Our target was a NifU family protein from an Actinomycetota bacterium: MTPEPSPTGLDAGLDAVRVFLGPDGADVTPTGWDPASGRLALRLELAGAECPECVIPQPMLGELMLGAIAEHAPEVQGVDLDDPRETDPAFTGH

The starting design was a 65-residue minibinder: NFRVRMLKKEIKKVIKEAKKIKSVSKDEVLLADILEELVEKSDNERYLETVLKKLQRMKKRLENQ

Here is the predicted structure of the unmutated complex.
């Protein structure tokens, strides 16, 4: 469990997102929650993914995650997704 | 762009077909509805092609359950 209590329904929201991540071998990990701002920090896990580019691209993925999670946890108002496809040199190279 | 319009139409068709399949879950319907809305805002062919492939794979899995 995180030190800060997660929103009720977060686990159900993450499971909803995994419906589209799991078949690619991808996953999502919550890394922070700020109840004052309603912002949820998530990390996209691609270590198990054979086709990282088959995962829905940004910015669609972040918006999809927010919509799915907010349906289950309405206090979530924004998602800050750490997407290695945008930050890791292995993905951002030529 | 004709390609973008055709991809959006195909995405909507696959979503409609998948929602008719008996095994579809509430979360699959939720994700499909969100994607349909996001797809309408996009003009990026690669993004639309990726979404279409994912929805086609989902539909195929549902058909086999």
């Amino acid at each position: 469990m995180t030190p800060e209590p997660s929103p009720t329904g977060l686990d159900a929201g993450l499971d909803a997102v995994r419906v589209f991540l799991g078949p690619d071998g991808a996953d999502v990990t919550p890394t922070g929650w700020d109840p004052a701002s309603g912002r949820l920090a998530l990390r996209l896990e691609l270590a198990g993914a054979e086709c990282p580019e088959c995962v829905i691209p940004q910015p669609m993925l972040g918006e999809l995650m927010l919509g799915a999670i907010a349906e289950h946890a309405p206090e979530v108002q924004g998602v800050d997704l750490d997407d290695p496809r945008e930050t890791d040199p292995a993905f951002t190279g030529h | 762009n004709f390609r973008v319009r055709m991809l959006k139409k195909e995405i909507k068709k696959v979503i409609k077909e998948a929602k008719k399949i008996k095994s579809v879950s509430k979360d699959e319907v939720l994700l499909a509805d969100i994607l349909e809305e996001l797809v309408e805002k996009s003009d990026n062919e690669r993004y639309l092609e990726t979404v279409l492939k994912k929805l086609q794979r989902m539909k195929k899995r549902l058909e086999n359950q």

The site centered on a greasy patch formed by the target's Phe20, Ile56, Met60 and Leu64, with Asp24, Glu53, Glu63 and His72 around it. The binder lay against it with its second and third helices. Every structure and effect I'll describe was predicted, and none was measured. Each mutant was compared with the parent, meaning the best design up to that point.

## Position 47

We began with tyrosine 47 to histidine, in the third helix. The tyrosine rested on the target's Pro57 and Gln58 and hydrogen-bonded to the Gln58 backbone. What this replacement did to predicted binding was strengthen it, and the mutant became the parent. Histidine kept only Pro57, while the binder's Lys54 gained contact with the target's Phe20. Perhaps the smaller ring let the helix settle better.

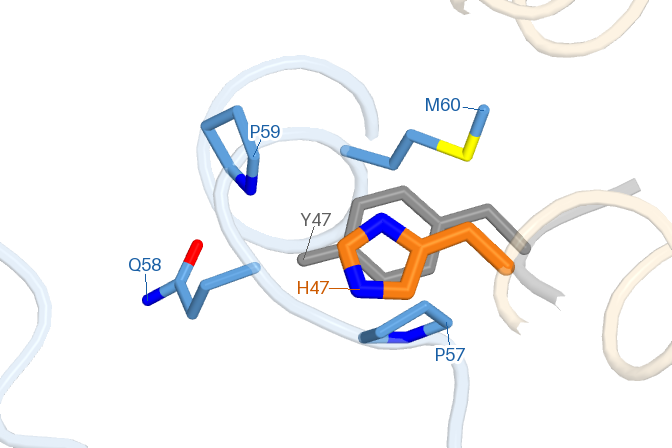
Tyrosine 47 to histidine near Pro57 and Gln58, with the old side chain gray, the new one orange and target residues blue. Dashes in these pictures mark polar contacts in a single prediction; the description keeps to bonds found in a majority of the models.

## Position 24

Next came valine 24 to alanine, at a loop position with no lasting target contact. This rendered the binder neither more nor less potent in the prediction, so the parent stayed. Alanine made no contact either, suggesting that this side chain mattered little.

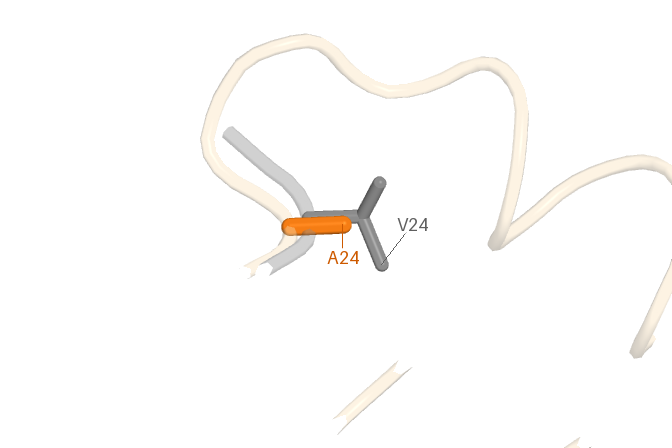
Valine 24 to alanine, with no target residue near enough to draw.

## Positions 28 and 61

This mutant paired glutamate 28 to phenylalanine with arginine 61 to tryptophan. The old residues touched the target's Val19 and Pro23, respectively. The pair was worth a look, because it didn't move predicted binding, and it was not kept. Both rings retained those partners, and phenylalanine added Phe20. But the binder's Leu35 lost the target's Phe20 and Leu64, so gains and losses may have canceled.

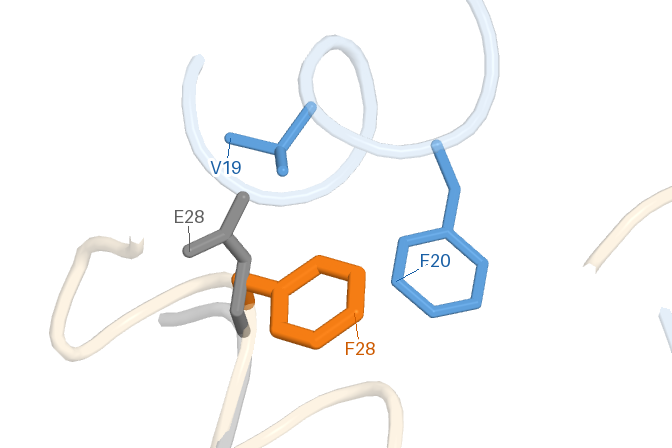
Glutamate 28 to phenylalanine beside the target's Val19 and Phe20.

## Positions 28, 34 and 57

Here we had glutamate 28 to isoleucine, isoleucine 34 to methionine and arginine 57 to isoleucine. On the target, the glutamate touched Val19, the isoleucine covered Leu64, Gly67 and Ala68, and the arginine grazed Asp24 and Cys54. What these did to computed binding was weaken it greatly. Position 28 kept Val19, but methionine lost Ala68 and position 57 lost touch. Neighboring contacts went too, suggesting a poorer seat for the second helix.

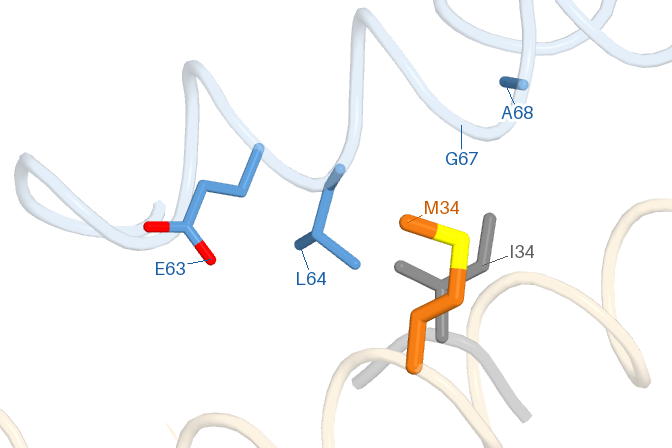
Isoleucine 34 to methionine near the target's Leu64, Gly67 and Ala68.

## Positions 31 and 50

Then came leucine 31 to isoleucine with threonine 50 to lysine. The leucine lay on the target's Val19, Phe20 and Leu64, and the threonine on Pro57. Together they rendered the binder more potent in the prediction, giving a new parent. Isoleucine kept Phe20 and Leu64, while lysine kept Pro57 and hydrogen-bonded to the Glu53 backbone. The binder's Lys41 also formed a salt bridge with the target's Glu63. These polar links may have helped, though neither replacement was tested alone.

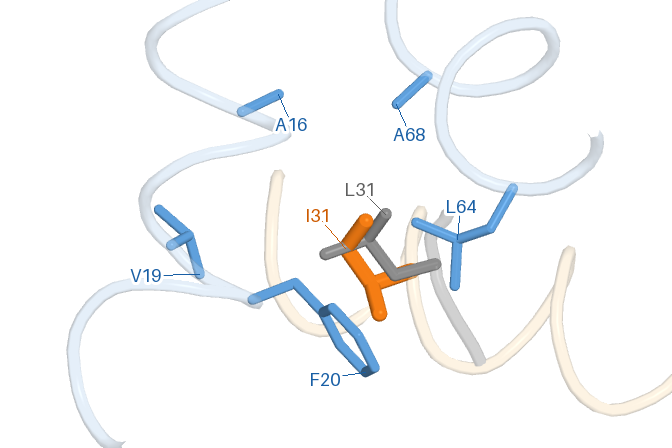
Leucine 31 to isoleucine near the target's Val19, Phe20 and Leu64.

## Position 42

Serine 42 to glutamate changed a loop residue that just brushed the target's Met60. It was worth a look, because it didn't shift modelled binding, and the parent stayed. The longer side chain did rest on Met60, but that contact apparently added little.

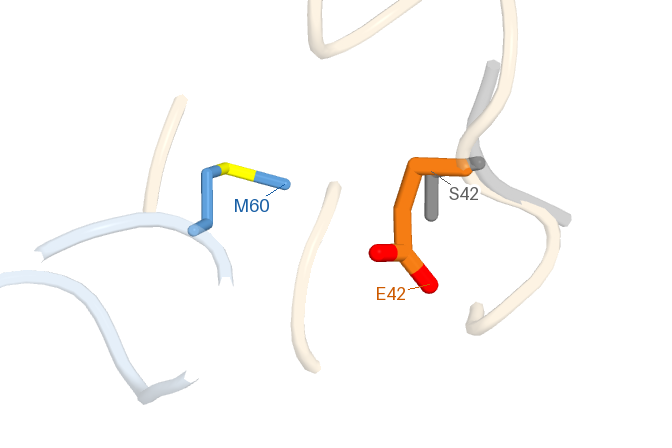
Serine 42 to glutamate beside the target's Met60.

## Positions 31 and 35

This mutant combined isoleucine 31 to methionine with leucine 35 to valine. Both old residues touched the target's Leu64, and the isoleucine also met Phe20. What the pair did to predicted binding was weaken it sharply. Yet methionine added Ala68 and valine added Phe20, so lost contacts weren't the explanation. Side-chain shape may have mattered, with methionine more flexible and valine less suited to a helix.

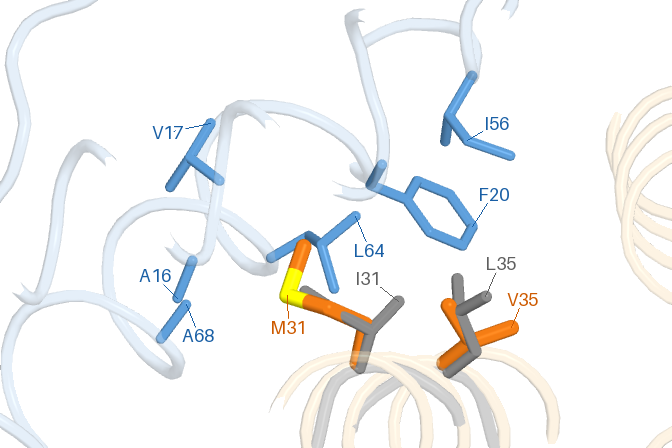
Isoleucine 31 to methionine and leucine 35 to valine near the target's Phe20, Leu64 and Ala68.

## Position 28

Glutamate 28 to threonine shortened a side chain lying on the target's Val19. It rendered the binder no more or less potent by computation, and was set aside. Threonine hardly reached Val19, but the binder's Leu35 and Met58 picked up the target's Phe20, possibly compensating.

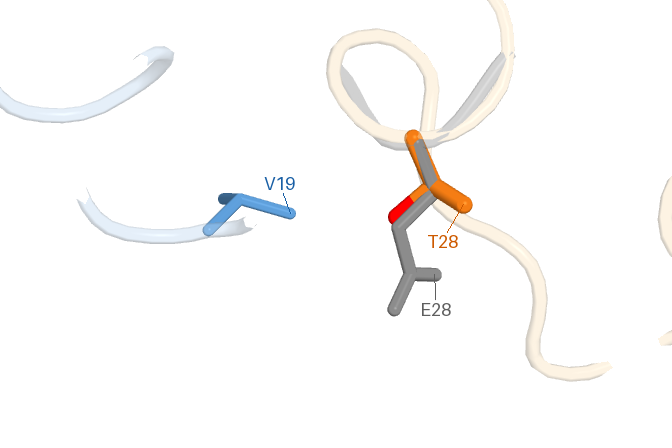
Glutamate 28 to threonine beside the target's Val19.

## Positions 42, 53 and 54

Next were serine 42 to glutamate, lysine 53 to glycine and lysine 54 to glutamate. The serine grazed the target's Met60, and the binder's Lys53 had no regular partner. Its Lys54 lay on the target's Phe20, hydrogen-bonded to that backbone and formed a salt bridge with Asp24.

The trio was worth a look, because it improved predicted binding, and it became the parent. The binder's Glu42 rested on the target's Met60, and the glycine touched nothing. The new Glu54 kept the target's Phe20 but brought a negative charge near Asp24, which should repel it. These contacts didn't explain the gain, and we couldn't credit any one replacement.

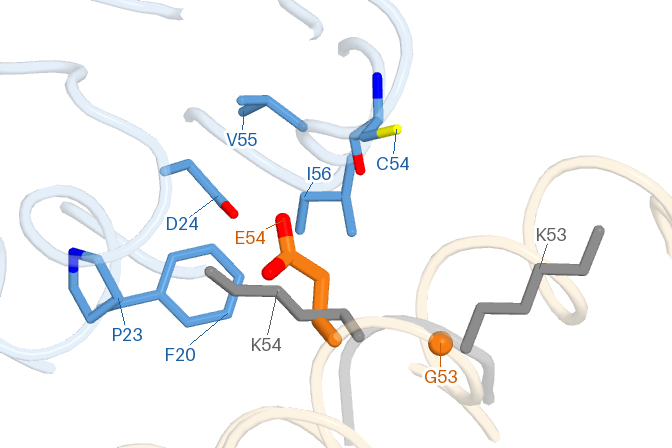
Lysine 54 to glutamate and lysine 53 to glycine near the target's Phe20 and Asp24.

## Position 54

Glutamate 54 to phenylalanine replaced that acid on the target's Phe20, near Asp24. What it did to modelled binding was weaken it. The ring kept Phe20 and removed the like charge, but the binder's Val51 lost the target's Met60. The added bulk may have disturbed the helix's fit.

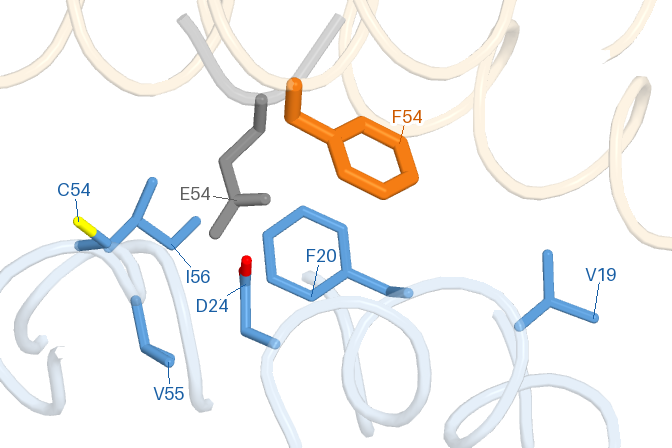
Glutamate 54 to phenylalanine near the target's Phe20, Asp24 and Ile56.

## Position 28 on the current parent

Glutamate 28 to threonine came up again, with the glutamate still on the target's Val19. It rendered this binder far less potent in the prediction. Threonine again only skimmed Val19, and now no compensating contacts appeared. That might explain the difference, but the firmer lesson was that a replacement's effect depended on its parent.

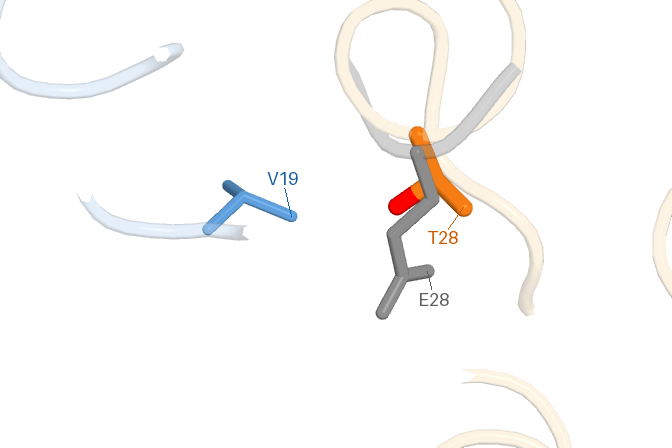
Glutamate 28 to threonine next to the target's Val19.

## Positions 46 and 51

Arginine 46 to threonine came with valine 51 to tryptophan. The arginine brushed the target's His94, and the valine sat on Met60. The pair was worth a look, because it severely impaired computed binding. Threonine made no contact, while tryptophan spread over Phe20, Ile56, Met60 and Leu64. Such a large ring may have crowded the center, though its effect wasn't isolated.

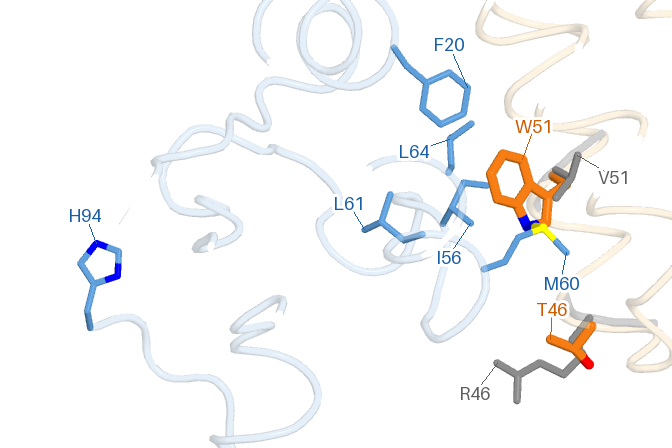
Valine 51 to tryptophan and arginine 46 to threonine, with the target's Phe20, Met60, Leu64 and His94.

## Positions 38, 54 and 61

Here we had leucine 38 to lysine, glutamate 54 to isoleucine and arginine 61 to phenylalanine. On the target, the leucine covered Met60, Glu63 and Leu64, the glutamate met Phe20, and the arginine met Pro23. What they did to predicted binding was weaken it greatly. Lysine gained a salt bridge to Glu63 but lost Leu64, isoleucine shifted to Val55 and Ile56, and phenylalanine lost Pro23. The bridge probably couldn't repay the lost packing.

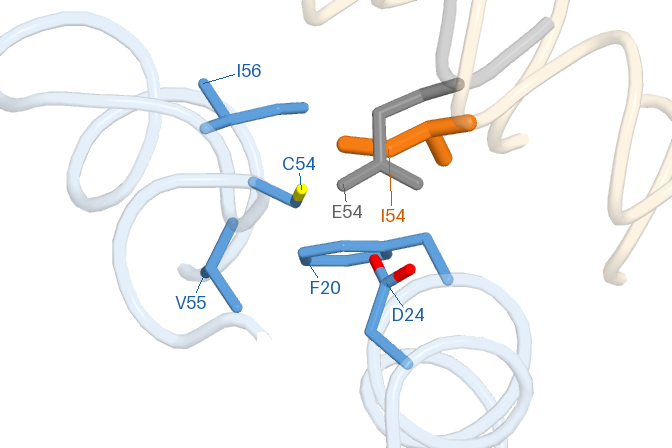
Glutamate 54 to isoleucine near the target's Phe20, Val55 and Ile56.

## Positions 27, 54 and 57

This mutant carried aspartate 27 to asparagine, glutamate 54 to asparagine and arginine 57 to phenylalanine. The aspartate touched the target's Ala16 and hydrogen-bonded to His72, the glutamate lay on Phe20, and the arginine now formed a salt bridge with Asp24. These rendered the binder much less potent in the model. Both asparagines kept the old partners, and the one at 54 added a hydrogen bond to the target's Cys54 backbone. Phenylalanine moved to Pro23, which the binder's Arg61 lost. Giving up the salt bridge plausibly contributed.

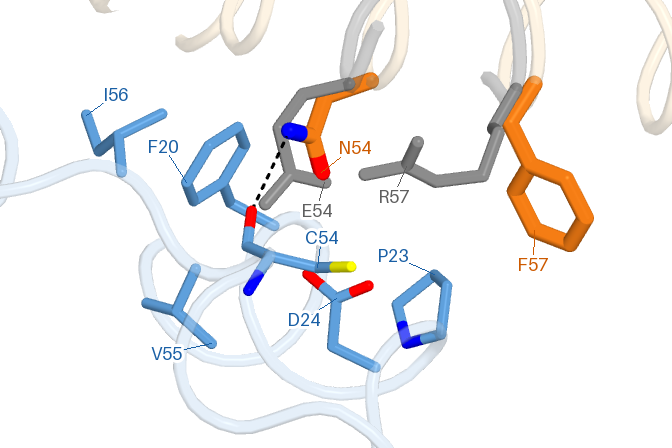
Glutamate 54 to asparagine and arginine 57 to phenylalanine near the target's Phe20, Pro23 and Asp24.

## Positions 43 and 50

Aspartate 43 to glutamate was paired with lysine 50 to valine. The aspartate had no stable contact, and the lysine hydrogen-bonded to the target's Glu53 backbone. The pair was worth a look, because it didn't move predicted binding, and the parent stayed. Position 43 remained free, while valine traded the hydrogen bond for packing on the target's Pro57, apparently an even exchange.

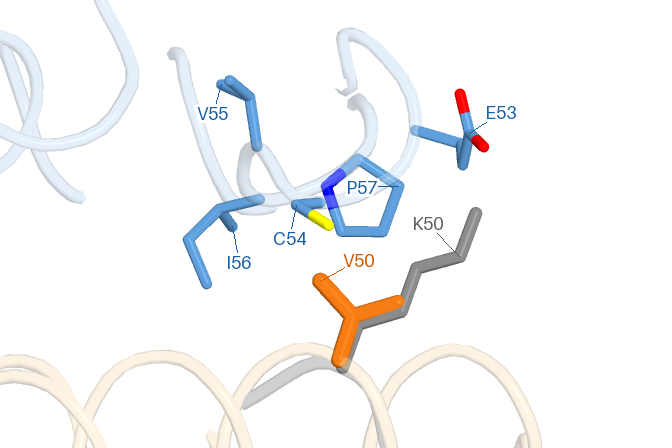
Lysine 50 to valine near the target's Glu53 and Pro57.

## Positions 27 and 61

Then came aspartate 27 to leucine with arginine 61 to phenylalanine. The aspartate held the target's Ala16 and His72, and the arginine touched Pro23. What these did to computed binding was weaken it drastically. The mutant couldn't be placed reliably on the target, leaving no contacts to interpret. Leucine cannot make the His72 hydrogen bond, which was one possible cause.

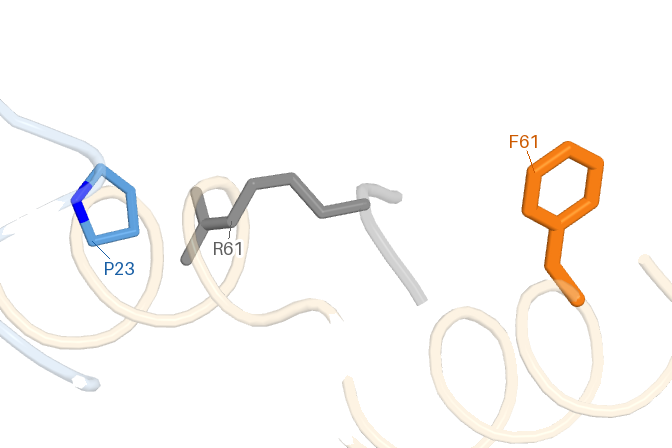
Arginine 61 to phenylalanine near the target's Pro23, with the mutant overlaid on the parent's pose.

## Position 50

Lysine 50 to glutamate reversed the charge of the residue bonded to the target's Glu53 backbone. It rendered the binder less potent in the prediction. Glutamate only grazed the target's Glu53, Cys54 and Ile56, and the binder's Arg57 lost its salt bridge to the target's Asp24. Since valine had been tolerated here, repulsion from this acidic edge seemed likelier than a need for lysine.

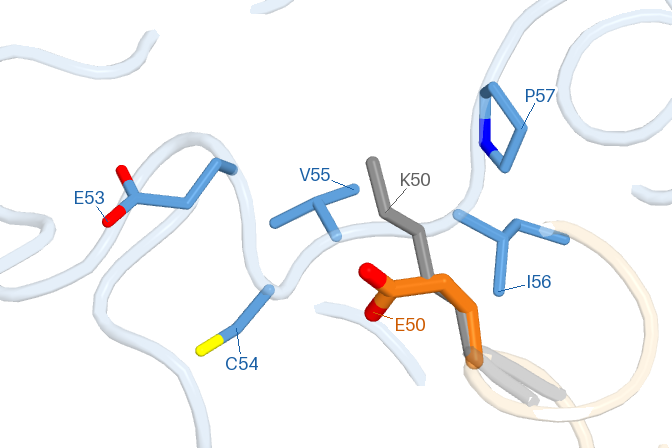
Lysine 50 to glutamate near the target's Glu53, Cys54 and Ile56.

## Positions 36, 54 and 55

Next were glutamate 36 to phenylalanine, glutamate 54 to lysine and leucine 55 to alanine. Only position 54 had a steady partner, the target's Phe20. The trio was worth a look, because it left modelled binding about the same, and it was not kept. Lysine regained the Asp24 salt bridge and Phe20 backbone bond, while the other two touched nothing. Either those links were worth little, or the companion replacements offset them.

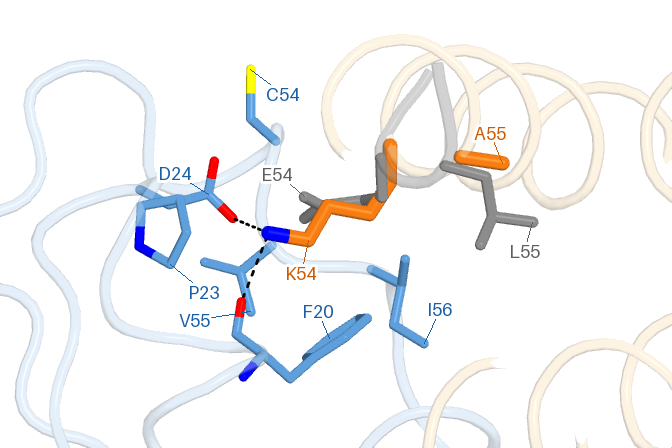
Glutamate 54 to lysine and leucine 55 to alanine near the target's Phe20, Asp24 and Ile56.

## Positions 27 and 35

Aspartate 27 to threonine came with leucine 35 to alanine. The aspartate engaged the target's Ala16 and His72, and the leucine lay on Leu64. What they did to predicted binding was weaken it sharply. Threonine touched Ala16 and Val19 but lost the His72 bond, and alanine scarcely reached Leu64. Both losses probably loosened the second helix.

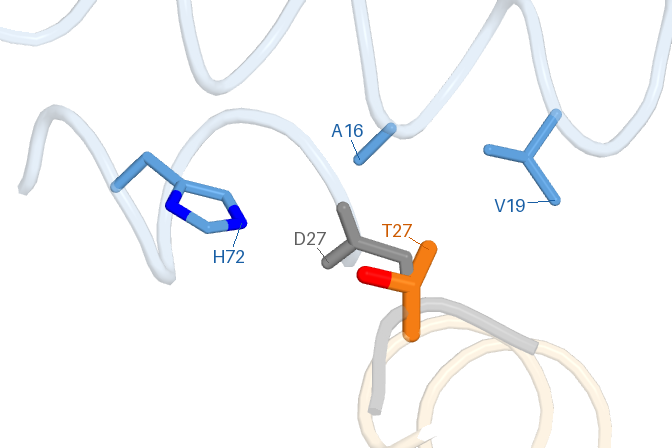
Aspartate 27 to threonine near the target's Ala16, Val19 and His72.

## The design and its target

The best design overall was this one: NFRVRMLKKEIKKVIKEAKKIKSVSKDEVLIADILEELVEKEDNERHLEKVLGELQRMKKRLENQ

It carried tyrosine 47 to histidine, leucine 31 to isoleucine, threonine 50 to lysine, serine 42 to glutamate, lysine 53 to glycine and lysine 54 to glutamate. Its predicted binding was far better than the start's, with a confidently modelled interface.

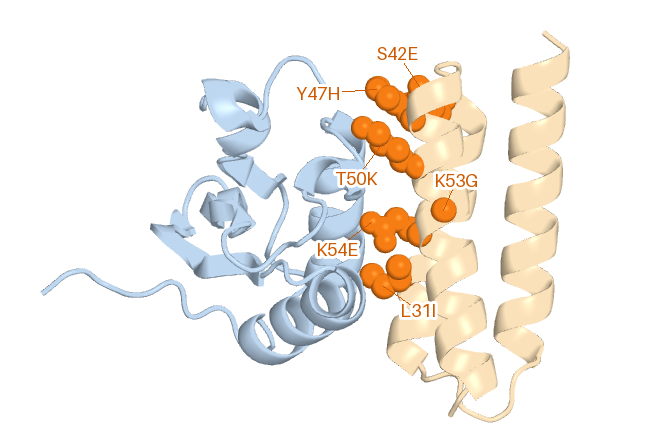
The final complex, with the target pale blue, the binder pale orange and side chains that differ from the start as orange spheres.

So what did the predictions favor? At the center, they favored aliphatic side chains: the binder's Leu30, Ile31, Ile34, Leu35, Leu38 and Val51, covering the target's Phe20, Met60, Leu64 and Ala68. Mutants that shrank position 35, charged 38 or enlarged 51 all fared much worse, though each carried other replacements too.

Around the edge, they favored histidine over tyrosine at binder position 47, against the target's Pro57, and glutamate over threonine at 28 in the final design, against Val19. The binder's Asp27 by the target's His72 and its Arg57 by the target's Asp24 looked worth keeping, since every mutant replacing either was much worse, again in combination. Binder position 50 accepted lysine or valine, and 54 accepted glutamate or lysine, long side chains able to rest on the target's Phe20. The predictions argued against an acid at 50, against phenylalanine at 54, and against adding bulk merely to make more contacts.